Engineer: The target is a DNA polymerase beta domain protein region from Bacillaceae: MLTSALQQRIIDVLTTKLSPWVIYLFGSYAQGSERPDSDLDLAVAAERTLEPYTLFMTGQEIASLTGKEVDLVDLKAASTVFQVQIISTGQVIYCTNENRRLQYEATVLKMYARLNEERKAILDGIKERGSIYDT

The starting binder is an antibody Fv: VH: EVKLEESGGGLVQPGRSMKLSCVASGFTHHNSMYNWVRQSPEKGLEWIAQILSLRQYPETYYSDSVKGRFTISRDDSKSSVYLQMKNLRSEDMGIYYCTWIKADRDNWGQGTSVTVSS VL: DVVMTQTPLSLPVSLGDQASISCRSSQSLLLDDDNTPLHWYLQKPGQSPKLLIHRASKRASGVPDRFSGSGSGTDFTLKISRVEAEDLGVYFCSQNLTPHWTFGGGTKLELK

Folding the sequences together gives this model.
């Protein structure tokens, strides 16, 4: 588990560098199953597009601060499946607007459900038609 | 401790191609940055290419002097980074270093020499 | 691109001298905290560059405390309080504010 002091230092780096409106801690540190060599998994959403270089360098600053390997994810660039994993198993450690966060999470879950409906329809269509040569 | 070893340098004629390799010994994290930096007496240290890997997508960057001619790539299964150099020019001559960034440390290889001569 | 200008080009010293090397950037490297993207390297003869100071003022692991870095914005200084034989070589500053890194032209620290 992260100490409250260390977690606040991480939040301070992220808010200064990325101006996020929400930060999630996810992975083993969020679940209390971390090992000494576990990655520190963090995800953020910001108003503006986050440049990959800035995201990487911010992650390295946190790695220096914590002595841990850091995986820093931009939620806007993550797949719907990965976003569901983060919001379902992660812990919110910073948020500027709770109503916005609840709406965001609802939207992601709706997108995930829609994705599963589309996949089902495709798979059902393949089974109904048989091989591609039957059509 | 990650150690870097460059290879593939040597003598090449202007206009020809060459591929450099950099092997990292040790575990590399999927979020990593590799660079190629060259050194010549005329220009000193010159950054030329970067490959940045985030969980989501790799990104590459090139200096203007090599953009369109050089391609950086990586193969994580071999802990390797490559620099494909096409249409080599005399100003490309120098010692090429591979670098790796982690936290507040960076690691440089020993370099591989590239000589462009007709 | 950010141009990095080092002075002097050559710095002759006697062992035990204090040495001072200047690096100036063509644009501000200022960020909101002490994470200034300005770094110092030492390259000894026949070796690759090695990180000496990162983020303007922070010594890399294993670097003696006779080395110190200072400055902000566009003006940066590396100081060596007492030069030793192993300190001889070429010093480079660098910036990595953006993916396009740039390096100073180098300062050769050599014996008089």
């Amino acid at each position: 588990m992260l100490t409250s002091a260390l977690q606040q230092r991480i939040i301070d780096v992220l808010t200064t560098k990325l101006s996020p409106w929400v930060i999630y801690l996810f992975g083993s540190y969020a679940q209390g199953s971390e090992r000494p060599d576990s990655d520190l998994d963090l995800a953020v959403a910001a108003e503006r597009t986050l440049e990959p270089y800035t995201l990487f360098m911010t992650g390295q600053e946190i790695a220096s601060l914590t002595g841990k390997e850091v995986d820093l994810v931009d939620l806007k660039a993550a797949s719907t499946v990965f976003q569901v994993q983060i919001i379902s198993t992660g812990q919110v450690i910073y948020c500027t607007n709770e109503n916005r966060r609840l709406q965001y999470e609802a939207t992601v879950l709706k997108m995930y459900a829609r994705l599963n409906e589309e996949r089902k329809a495709i798979l059902d269509g393949i089974k109904e038609r048989g091989s591609i040569y039957d059509t | 401790e990650v150690k870097l070893e460059e290879s593939g340098g040597g003598l090449v004629q202007p206009g020809r191609s060459m591929k450099l390799s950099c092997v990292a010994s040790g575990f590399t994290h999927h979020n990593s940055m590799y660079n190629w930096v060259r050194q010549s007496p005329e220009k000193g240290l010159e950054w030329i290419a970067q490959i940045l890997s985030l969980r989501q997508y790799p990104e590459t960057y090139y200096s203007d002097s090599v953009k369109g001619r050089f391609t950086i790539s990586r193969d994580d299964s071999k802990s390797s980074v490559y620099l494909q150099m096409k249409n080599l020019r005399s100003e490309d001559m120098g010692i090429y270093y591979c670098t790796w960034i982690k936290a507040d440390r960076d690691n440089w290889g020993q370099g591989t020499s590239v000589t462009v001569s007709s | 691109d950010v141009v990095m200008t080092q002075t002097p080009l050559s710095l002759p010293v006697s062992l035990g001298d204090q040495a001072s090397i200047s690096c100036r950037s063509s644009q501000s490297l200022l960020l909101d905290d002490d994470n200034t993207p300005l770094h110092w390297y030492l390259q000894k003869p026949g070796q690759s560059p090695k990180l000496l100071i990162h983020r303007a003022s922070k010594r890399a692991s294993g670097v003696p405390d006779r080395f110190s870095g200072s400055g902000s914005g566009t003006d940066f200084t590396l100081k060596i309080s007492r030069v030793e034989a192993e300190d001889l070589g070429v010093y480079f500053c660098s910036q990595n504010l953006t993916p396009h890194w740039t390096f100073g032209g180098g300062t050769k620290l050599e014996l008089k």

What does the site look like?

Analyst: A helix presents Pro52, Tyr53, Leu55, Phe56 and Met57, then the polar Gln60, Glu61 and Ser64. Nearby lie a strand, Val70 to Val73, and the acidic loop residues Asp39 and Glu69. Target residues carry no prefix, while H: and L: mark the binder's heavy and light chains, each numbered sequentially. Every structure and outcome here is computed, not measured.

Engineer: Take H:Leu54 to Asp with L:Arg55 to Leu. Does this variant lose affinity?

Analyst: No, predicted affinity is about preserved. H:Leu54 rests against Pro52, Leu55 and Phe56, whereas Asp only grazes Phe56 and Leu72. L:Arg55 has little contact to lose. New contacts elsewhere, including a hydrogen bond from H:Tyr57 to the Asp74 backbone, may compensate. The starting binder remains the working design.

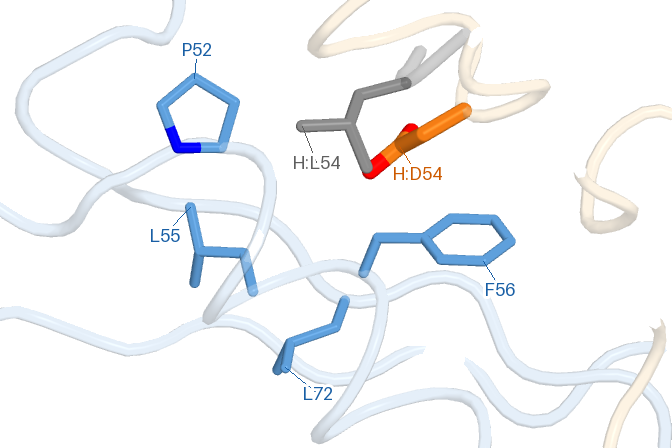
H:Leu54 to Asp near Pro52, Leu55, Phe56 and Leu72, with the old side chain gray, the new one orange and target residues blue. Here and below, any dashes link polar atoms that lie close in one sampled model; a bond that most other predictions lack is treated as absent in the text.

Engineer: What happens to binding with H:Gln50 to Glu, L:Asn35 to Glu, L:Leu97 to Gln and L:Pro99 to Asn?

Analyst: It likely falls sharply, and no reliable pose emerges. In the working design, H:Gln50 and L:Pro99 lie against Tyr53, and L:Asn35 hydrogen-bonds to Glu61. Disturbing the tyrosine's surroundings while setting acid against acid could explain the fall.

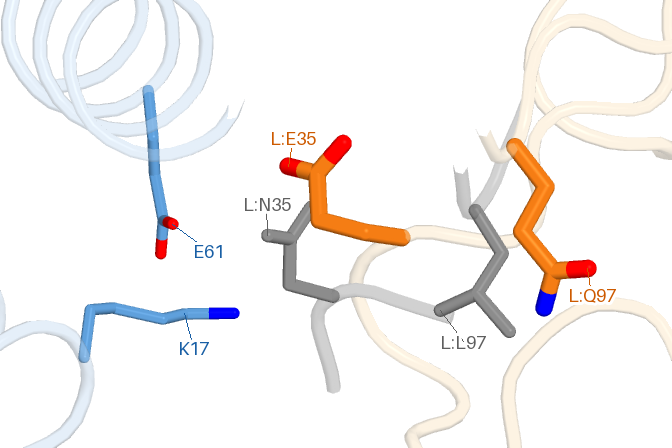
L:Asn35 to Glu and L:Leu97 to Gln, shown with Lys17 and Glu61.

Engineer: Which direction does binding move with H:His29 to Phe and H:Arg55 to Leu?

Analyst: Nowhere much; the prediction stays flat. Phe gives up the histidine's hold on Asp39 and Glu69. Leu cannot form the arginine's salt bridge to Asp71, but still touches Asp71 and Phe82. Neither polar link seems essential, and the working design stands.

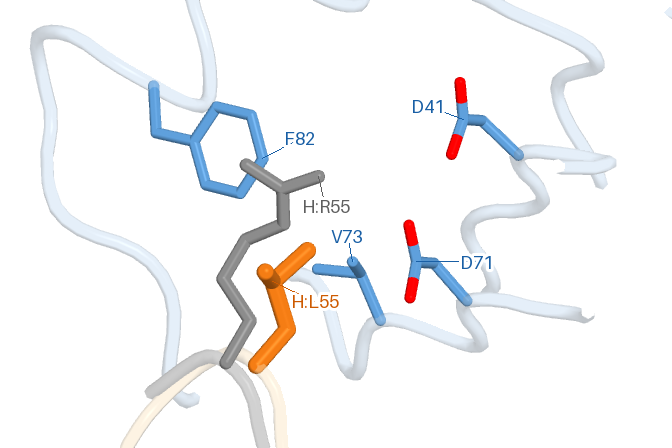
H:Arg55 to Leu beside Asp71 and Phe82.

Engineer: Do H:Arg55 to Leu and H:Gln56 to Tyr make the binder stickier?

Analyst: Yes, it is predicted to be stickier, and this becomes the working design. Gln touches Ala77 and Ala78, whereas Tyr reaches Leu55 and Phe56 and hydrogen-bonds to the Leu72 backbone. H:Leu55 stays against Asp71 without a salt bridge, and H:Leu54 lets go of Pro52 and Phe56. Tyrosine plausibly suits a hydrophobic patch bordered by backbone, though neither substitution appears alone.

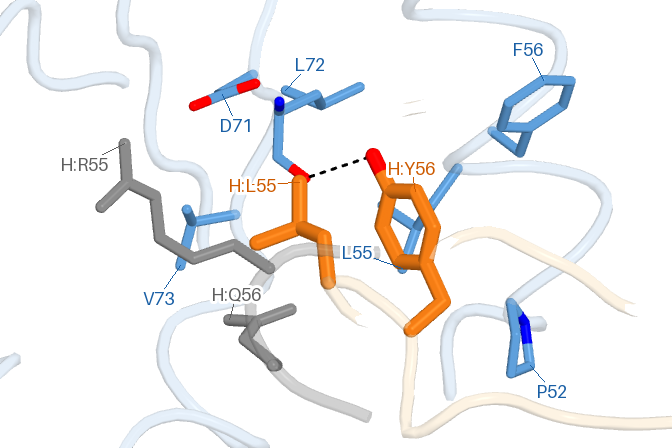
H:Gln56 to Tyr and H:Arg55 to Leu near Leu55, Phe56, Asp71 and Leu72, with the old binder overlaid on the new pose.

Engineer: Now H:Ile101 to Thr, H:Asp104 to Glu, L:Pro99 to Gly and L:Trp101 to Gly. Is affinity lost?

Analyst: Yes, the predicted loss is large, with no dependable pose. L:Pro99 and L:Trp101 both engage Tyr53, so glycines would strip away its support and might loosen the loop. The hydrogen bond from H:Asp104 to Ser64 is also at stake, so the cause remains uncertain.

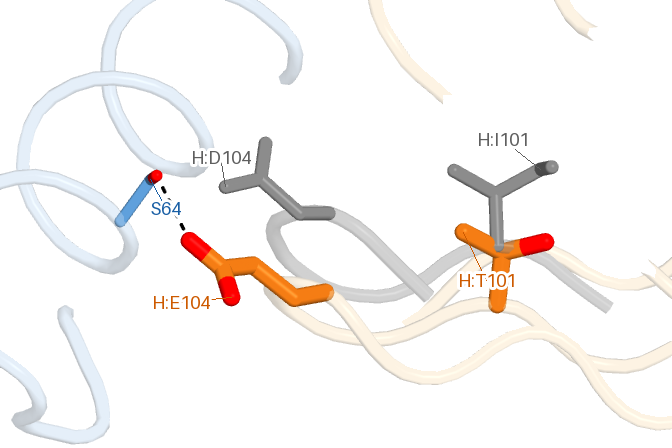
H:Asp104 to Glu and H:Ile101 to Thr, shown with Ser64.

Engineer: What happens with H:Glu59 to Ile and L:Asn35 to Gly?

Analyst: Binding likely goes down. Ile touches Pro52 just as Glu does, but Gly has no side chain to replace the asparagine's hydrogen bond to Glu61. That missing bond is the more apparent explanation.

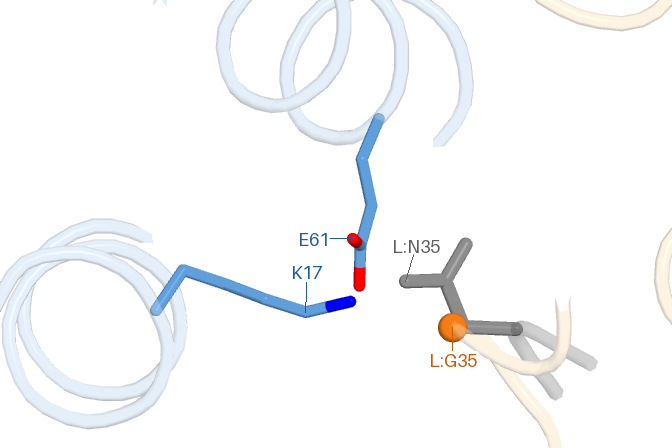
L:Asn35 to Gly near Lys17 and Glu61.

Engineer: Which way does binding move with H:Asn31 to Lys, H:Asp104 to Phe, H:Arg105 to Gly and L:Trp101 to Ile?

Analyst: It stays roughly level in the prediction, so the working design holds. Lys trades a hydrogen bond to the Val70 backbone for salt bridges to Asp39 and Asp71, while H:His30 loses its bond to Asp71. Phe leans on Ser64 instead of hydrogen-bonding to it, position H:105 stays out of contact, and Ile drops the tryptophan's bond to Tyr53. Gains and losses may cancel.

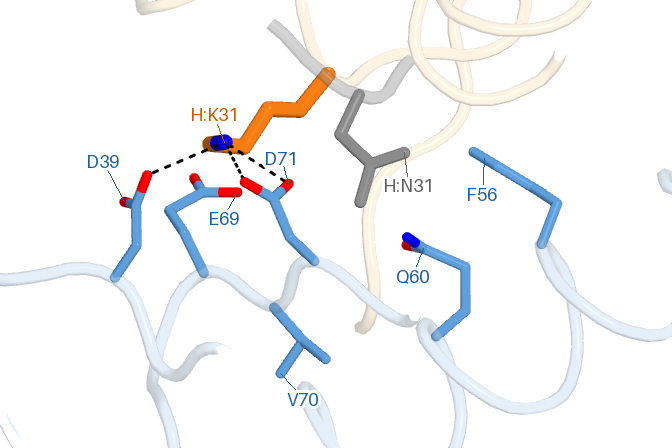
H:Asn31 to Lys among Asp39, Glu69, Val70 and Asp71.

Engineer: Do H:Leu54 to Gly, H:Tyr56 to Asn, H:Ala103 to Gly and L:Thr36 to Asn make it stickier?

Analyst: No, it is modelled as far less sticky. Asn keeps none of the tyrosine's contacts with Leu55, Phe56 and Leu72. H:Gly103 retains the backbone bond to Gln60 but loses Ala63, and H:Leu52 slips off Tyr53. The other substituted positions have no lasting contact before or after, so lost hydrophobic packing is a reasonable suspect.

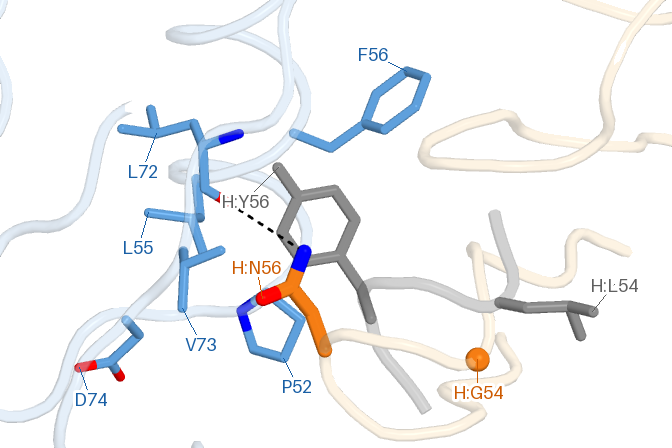
H:Tyr56 to Asn and H:Leu54 to Gly near Leu55, Phe56 and Leu72.

Engineer: Consider L:Leu31 to Glu and L:Asn96 to Asp. Does affinity drop?

Analyst: No, computed affinity holds about steady. Glu forms a salt bridge with Lys17, which Leu only brushes, and Asp preserves the backbone hydrogen bond to Tyr53. An exposed salt bridge may add little because water competes for both charges. The working design is unchanged.

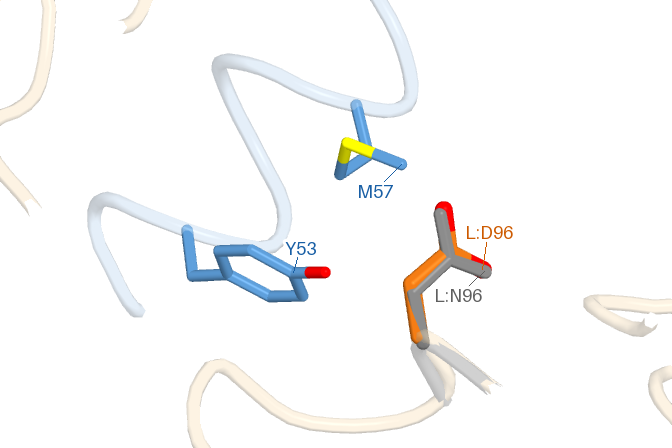
L:Asn96 to Asp beside Tyr53 and Met57.

Engineer: What happens to binding with L:Thr98 to Ser and L:Pro99 to Phe?

Analyst: It likely drops steeply, and the pose becomes unreliable. L:Thr98 hydrogen-bonds to Tyr53 through its backbone, and L:Pro99 sits against the same residue. Proline restricts backbone shape, so replacing it and its neighbor may misalign that loop.

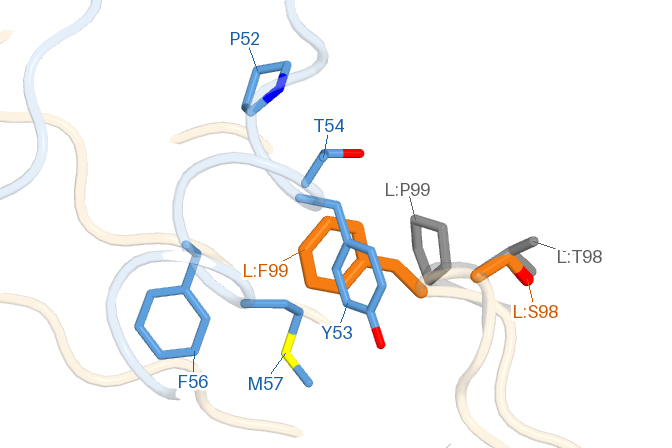
L:Pro99 to Phe and L:Thr98 to Ser near Pro52, Tyr53 and Met57, overlaid on the working design's pose.

Engineer: Where does binding go with H:His30 to Lys, H:Tyr56 to Gln, L:Asp34 to Gly and L:Asn35 to Arg?

Analyst: Downward, by prediction. Hydrogen bonds give way to salt bridges, from H:Lys30 to Asp39 and Asp71 and from L:Arg35 to Glu61, while position L:34 stays uninvolved. But Gln abandons the tyrosine's contacts and only skims Phe82. The added charge pairs apparently cannot make up for the ring.

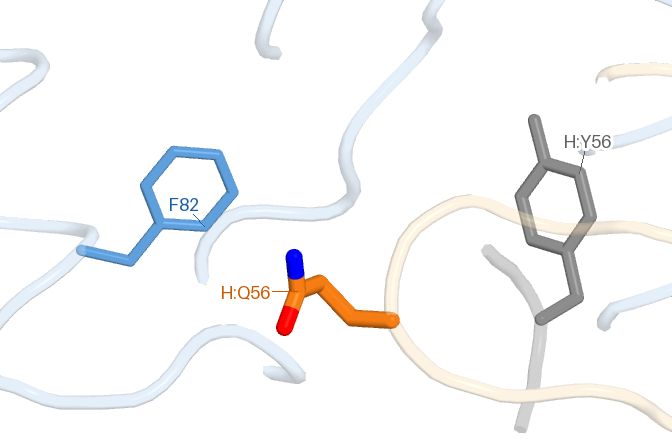
H:Tyr56 to Gln near Phe82, with the old binder overlaid on the new pose.

Engineer: Is it stickier with H:Gln50 to Leu, H:Leu55 to Pro, H:Asp104 to Leu and L:Pro99 to Tyr?

Analyst: No, it is expected to be less sticky. H:Leu104 exchanges a hydrogen bond for packing along Gln60, Glu61 and Ser64, but H:Pro55 leaves Asp71. H:Leu50 and L:Tyr99 still touch Tyr53, so a large ring can fit at L:99. However, L:Asn96 loses its backbone bond to Tyr53, perhaps because the loop shifts without its proline.

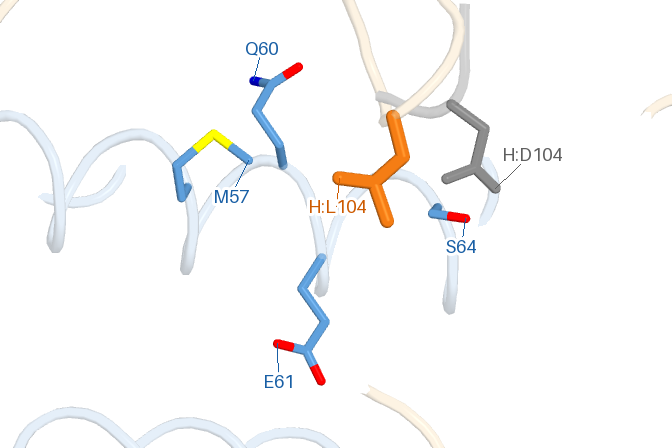
H:Asp104 to Leu beside Gln60, Glu61 and Ser64.

Engineer: Take H:Met33 to Arg, H:Leu55 to Gly, H:Tyr57 to Glu and H:Lys102 to His. Is affinity lost?

Analyst: Yes, heavily in the prediction, which finds no convincing pose. Charges replace H:Met33, which covers Tyr53 and Phe56, and H:Tyr57, which covers Pro52 and Ala77. Burying charge there is probably costly. Mostly neutral His is also a poor substitute for the lysine's salt bridge to Glu69, and Gly removes the side chain touching Asp71.

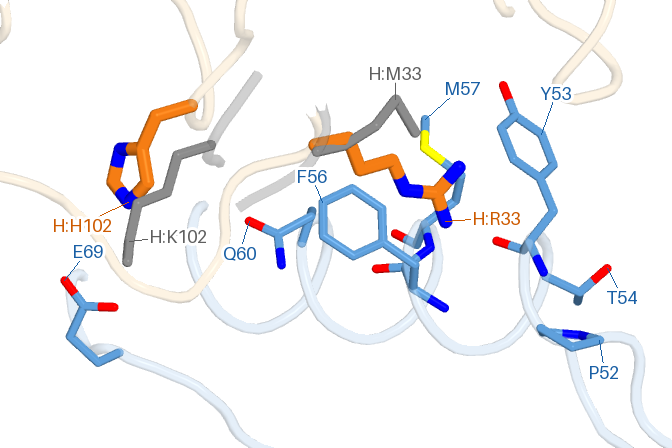
H:Met33 to Arg and H:Lys102 to His near Tyr53, Phe56 and Glu69, overlaid on the working design's pose.

Engineer: What happens with H:His30 to Lys, H:Tyr56 to Gln, L:Asn35 to Lys and L:Leu97 to Tyr?

Analyst: Binding likely goes down. The lysines pair with Asp39, Asp71 and Glu61, and position L:97 remains marginal. Gln again misses Leu55, Phe56 and Leu72. H:Leu54 returns to Pro52 and Phe56, but that seems insufficient to replace the tyrosine.

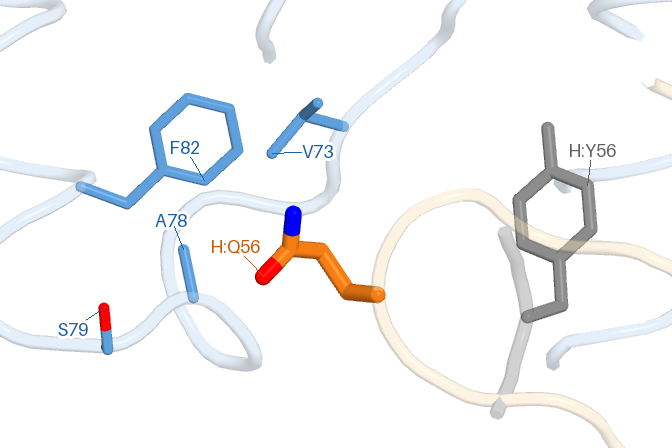
H:Tyr56 to Gln near Val73 and Ala78, with the old binder overlaid on the new pose.

Engineer: Which direction does binding take with H:Asn31 to Trp and H:Leu55 to Ile?

Analyst: Far downward, as modelled. Trp lies against Asp71 without the asparagine's bond to Val70, and Ile touches Phe82 instead of Asp71. H:Tyr56, though unchanged, leaves Leu55, Phe56 and Leu72 for Ala78. Either the bulky ring or the differently branched side chain may displace it.

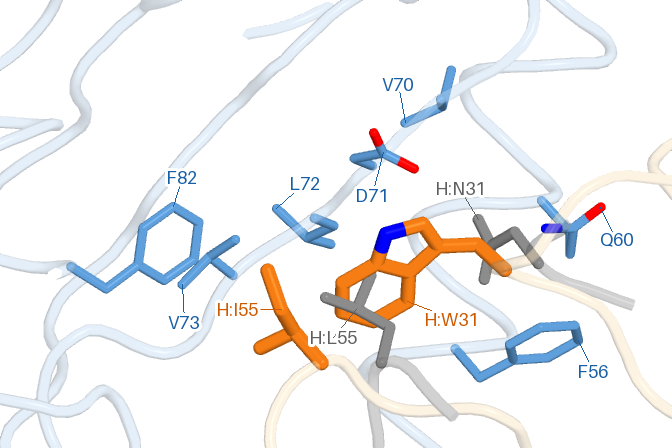
H:Asn31 to Trp and H:Leu55 to Ile near Val70, Asp71 and Phe82.

Engineer: Do H:Asn31 to Lys, H:Ile101 to Tyr, H:Asp104 to Phe and L:Asp32 to Pro make it stickier?

Analyst: Yes, the prediction is stickier, and this becomes the working design. Lys again exchanges the Val70 bond for salt bridges to Asp39 and Asp71. Tyr spreads over Phe56, Met57 and Gln60, where Ile hardly reaches Phe56. Phe trades the Ser64 hydrogen bond for packing against Glu61 and Ser64, and Pro meets Thr16, where Asp has no lasting contact. H:Lys31 and H:Phe104 also occur in an earlier level variant, so the difference may lie in H:Tyr101, L:Pro32, or keeping L:Trp101 and H:Arg105.

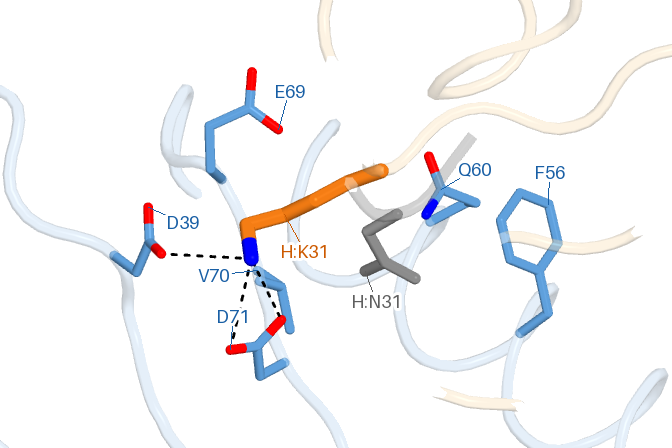
H:Asn31 to Lys beside Asp39, Glu69, Val70 and Asp71.

Engineer: Which design comes out best overall?

Analyst: That one, which carries H:Lys31, H:Leu55, H:Tyr56, H:Tyr101, H:Phe104 and L:Pro32. It has a confidently modelled interface and is predicted to bind far better than the start: VH: EVKLEESGGGLVQPGRSMKLSCVASGFTHHKSMYNWVRQSPEKGLEWIAQILSLLYYPETYYSDSVKGRFTISRDDSKSSVYLQMKNLRSEDMGIYYCTWYKAFRDNWGQGTSVTVSS VL: DVVMTQTPLSLPVSLGDQASISCRSSQSLLLPDDNTPLHWYLQKPGQSPKLLIHRASKRASGVPDRFSGSGSGTDFTLKISRVEAEDLGVYFCSQNLTPHWTFGGGTKLELK

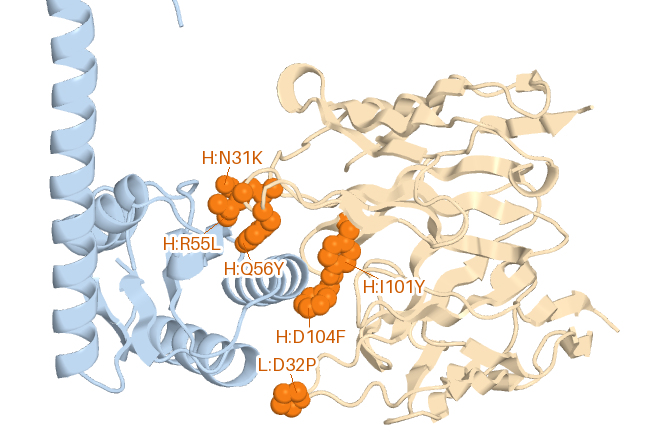
The final complex, with the target pale blue, the binder pale orange and side chains that differ from the start as orange spheres.

Engineer: So what does this target want from a binder?

Analyst: The predictions favor close, uncharged cover over the helix. Tyr53 is enclosed by H:Met33, H:Gln50, H:Leu52 and L:Pro99, with hydrogen bonds from L:Trp101 and the backbones of L:Asn96 and L:Thr98. Around Phe56 they favor tyrosines at H:56 and H:101, with H:Leu55 alongside, H:Tyr57 over Pro52 and H:Phe104 further along the helix.

At the acidic edge, they favor lysines at H:31 and H:102 facing Asp39, Asp71 and Glu69, and a hydrogen-bond donor such as L:Asn35 facing Glu61.

They disfavor replacing L:Pro99, shrinking H:Tyr56, crowding it with the H:Trp31 and H:Ile55 pair, and putting charge against the hydrophobic patch. Extra salt bridges do not by themselves ensure better predicted binding. Because the substitutions come in groups, each single-position preference remains an inference.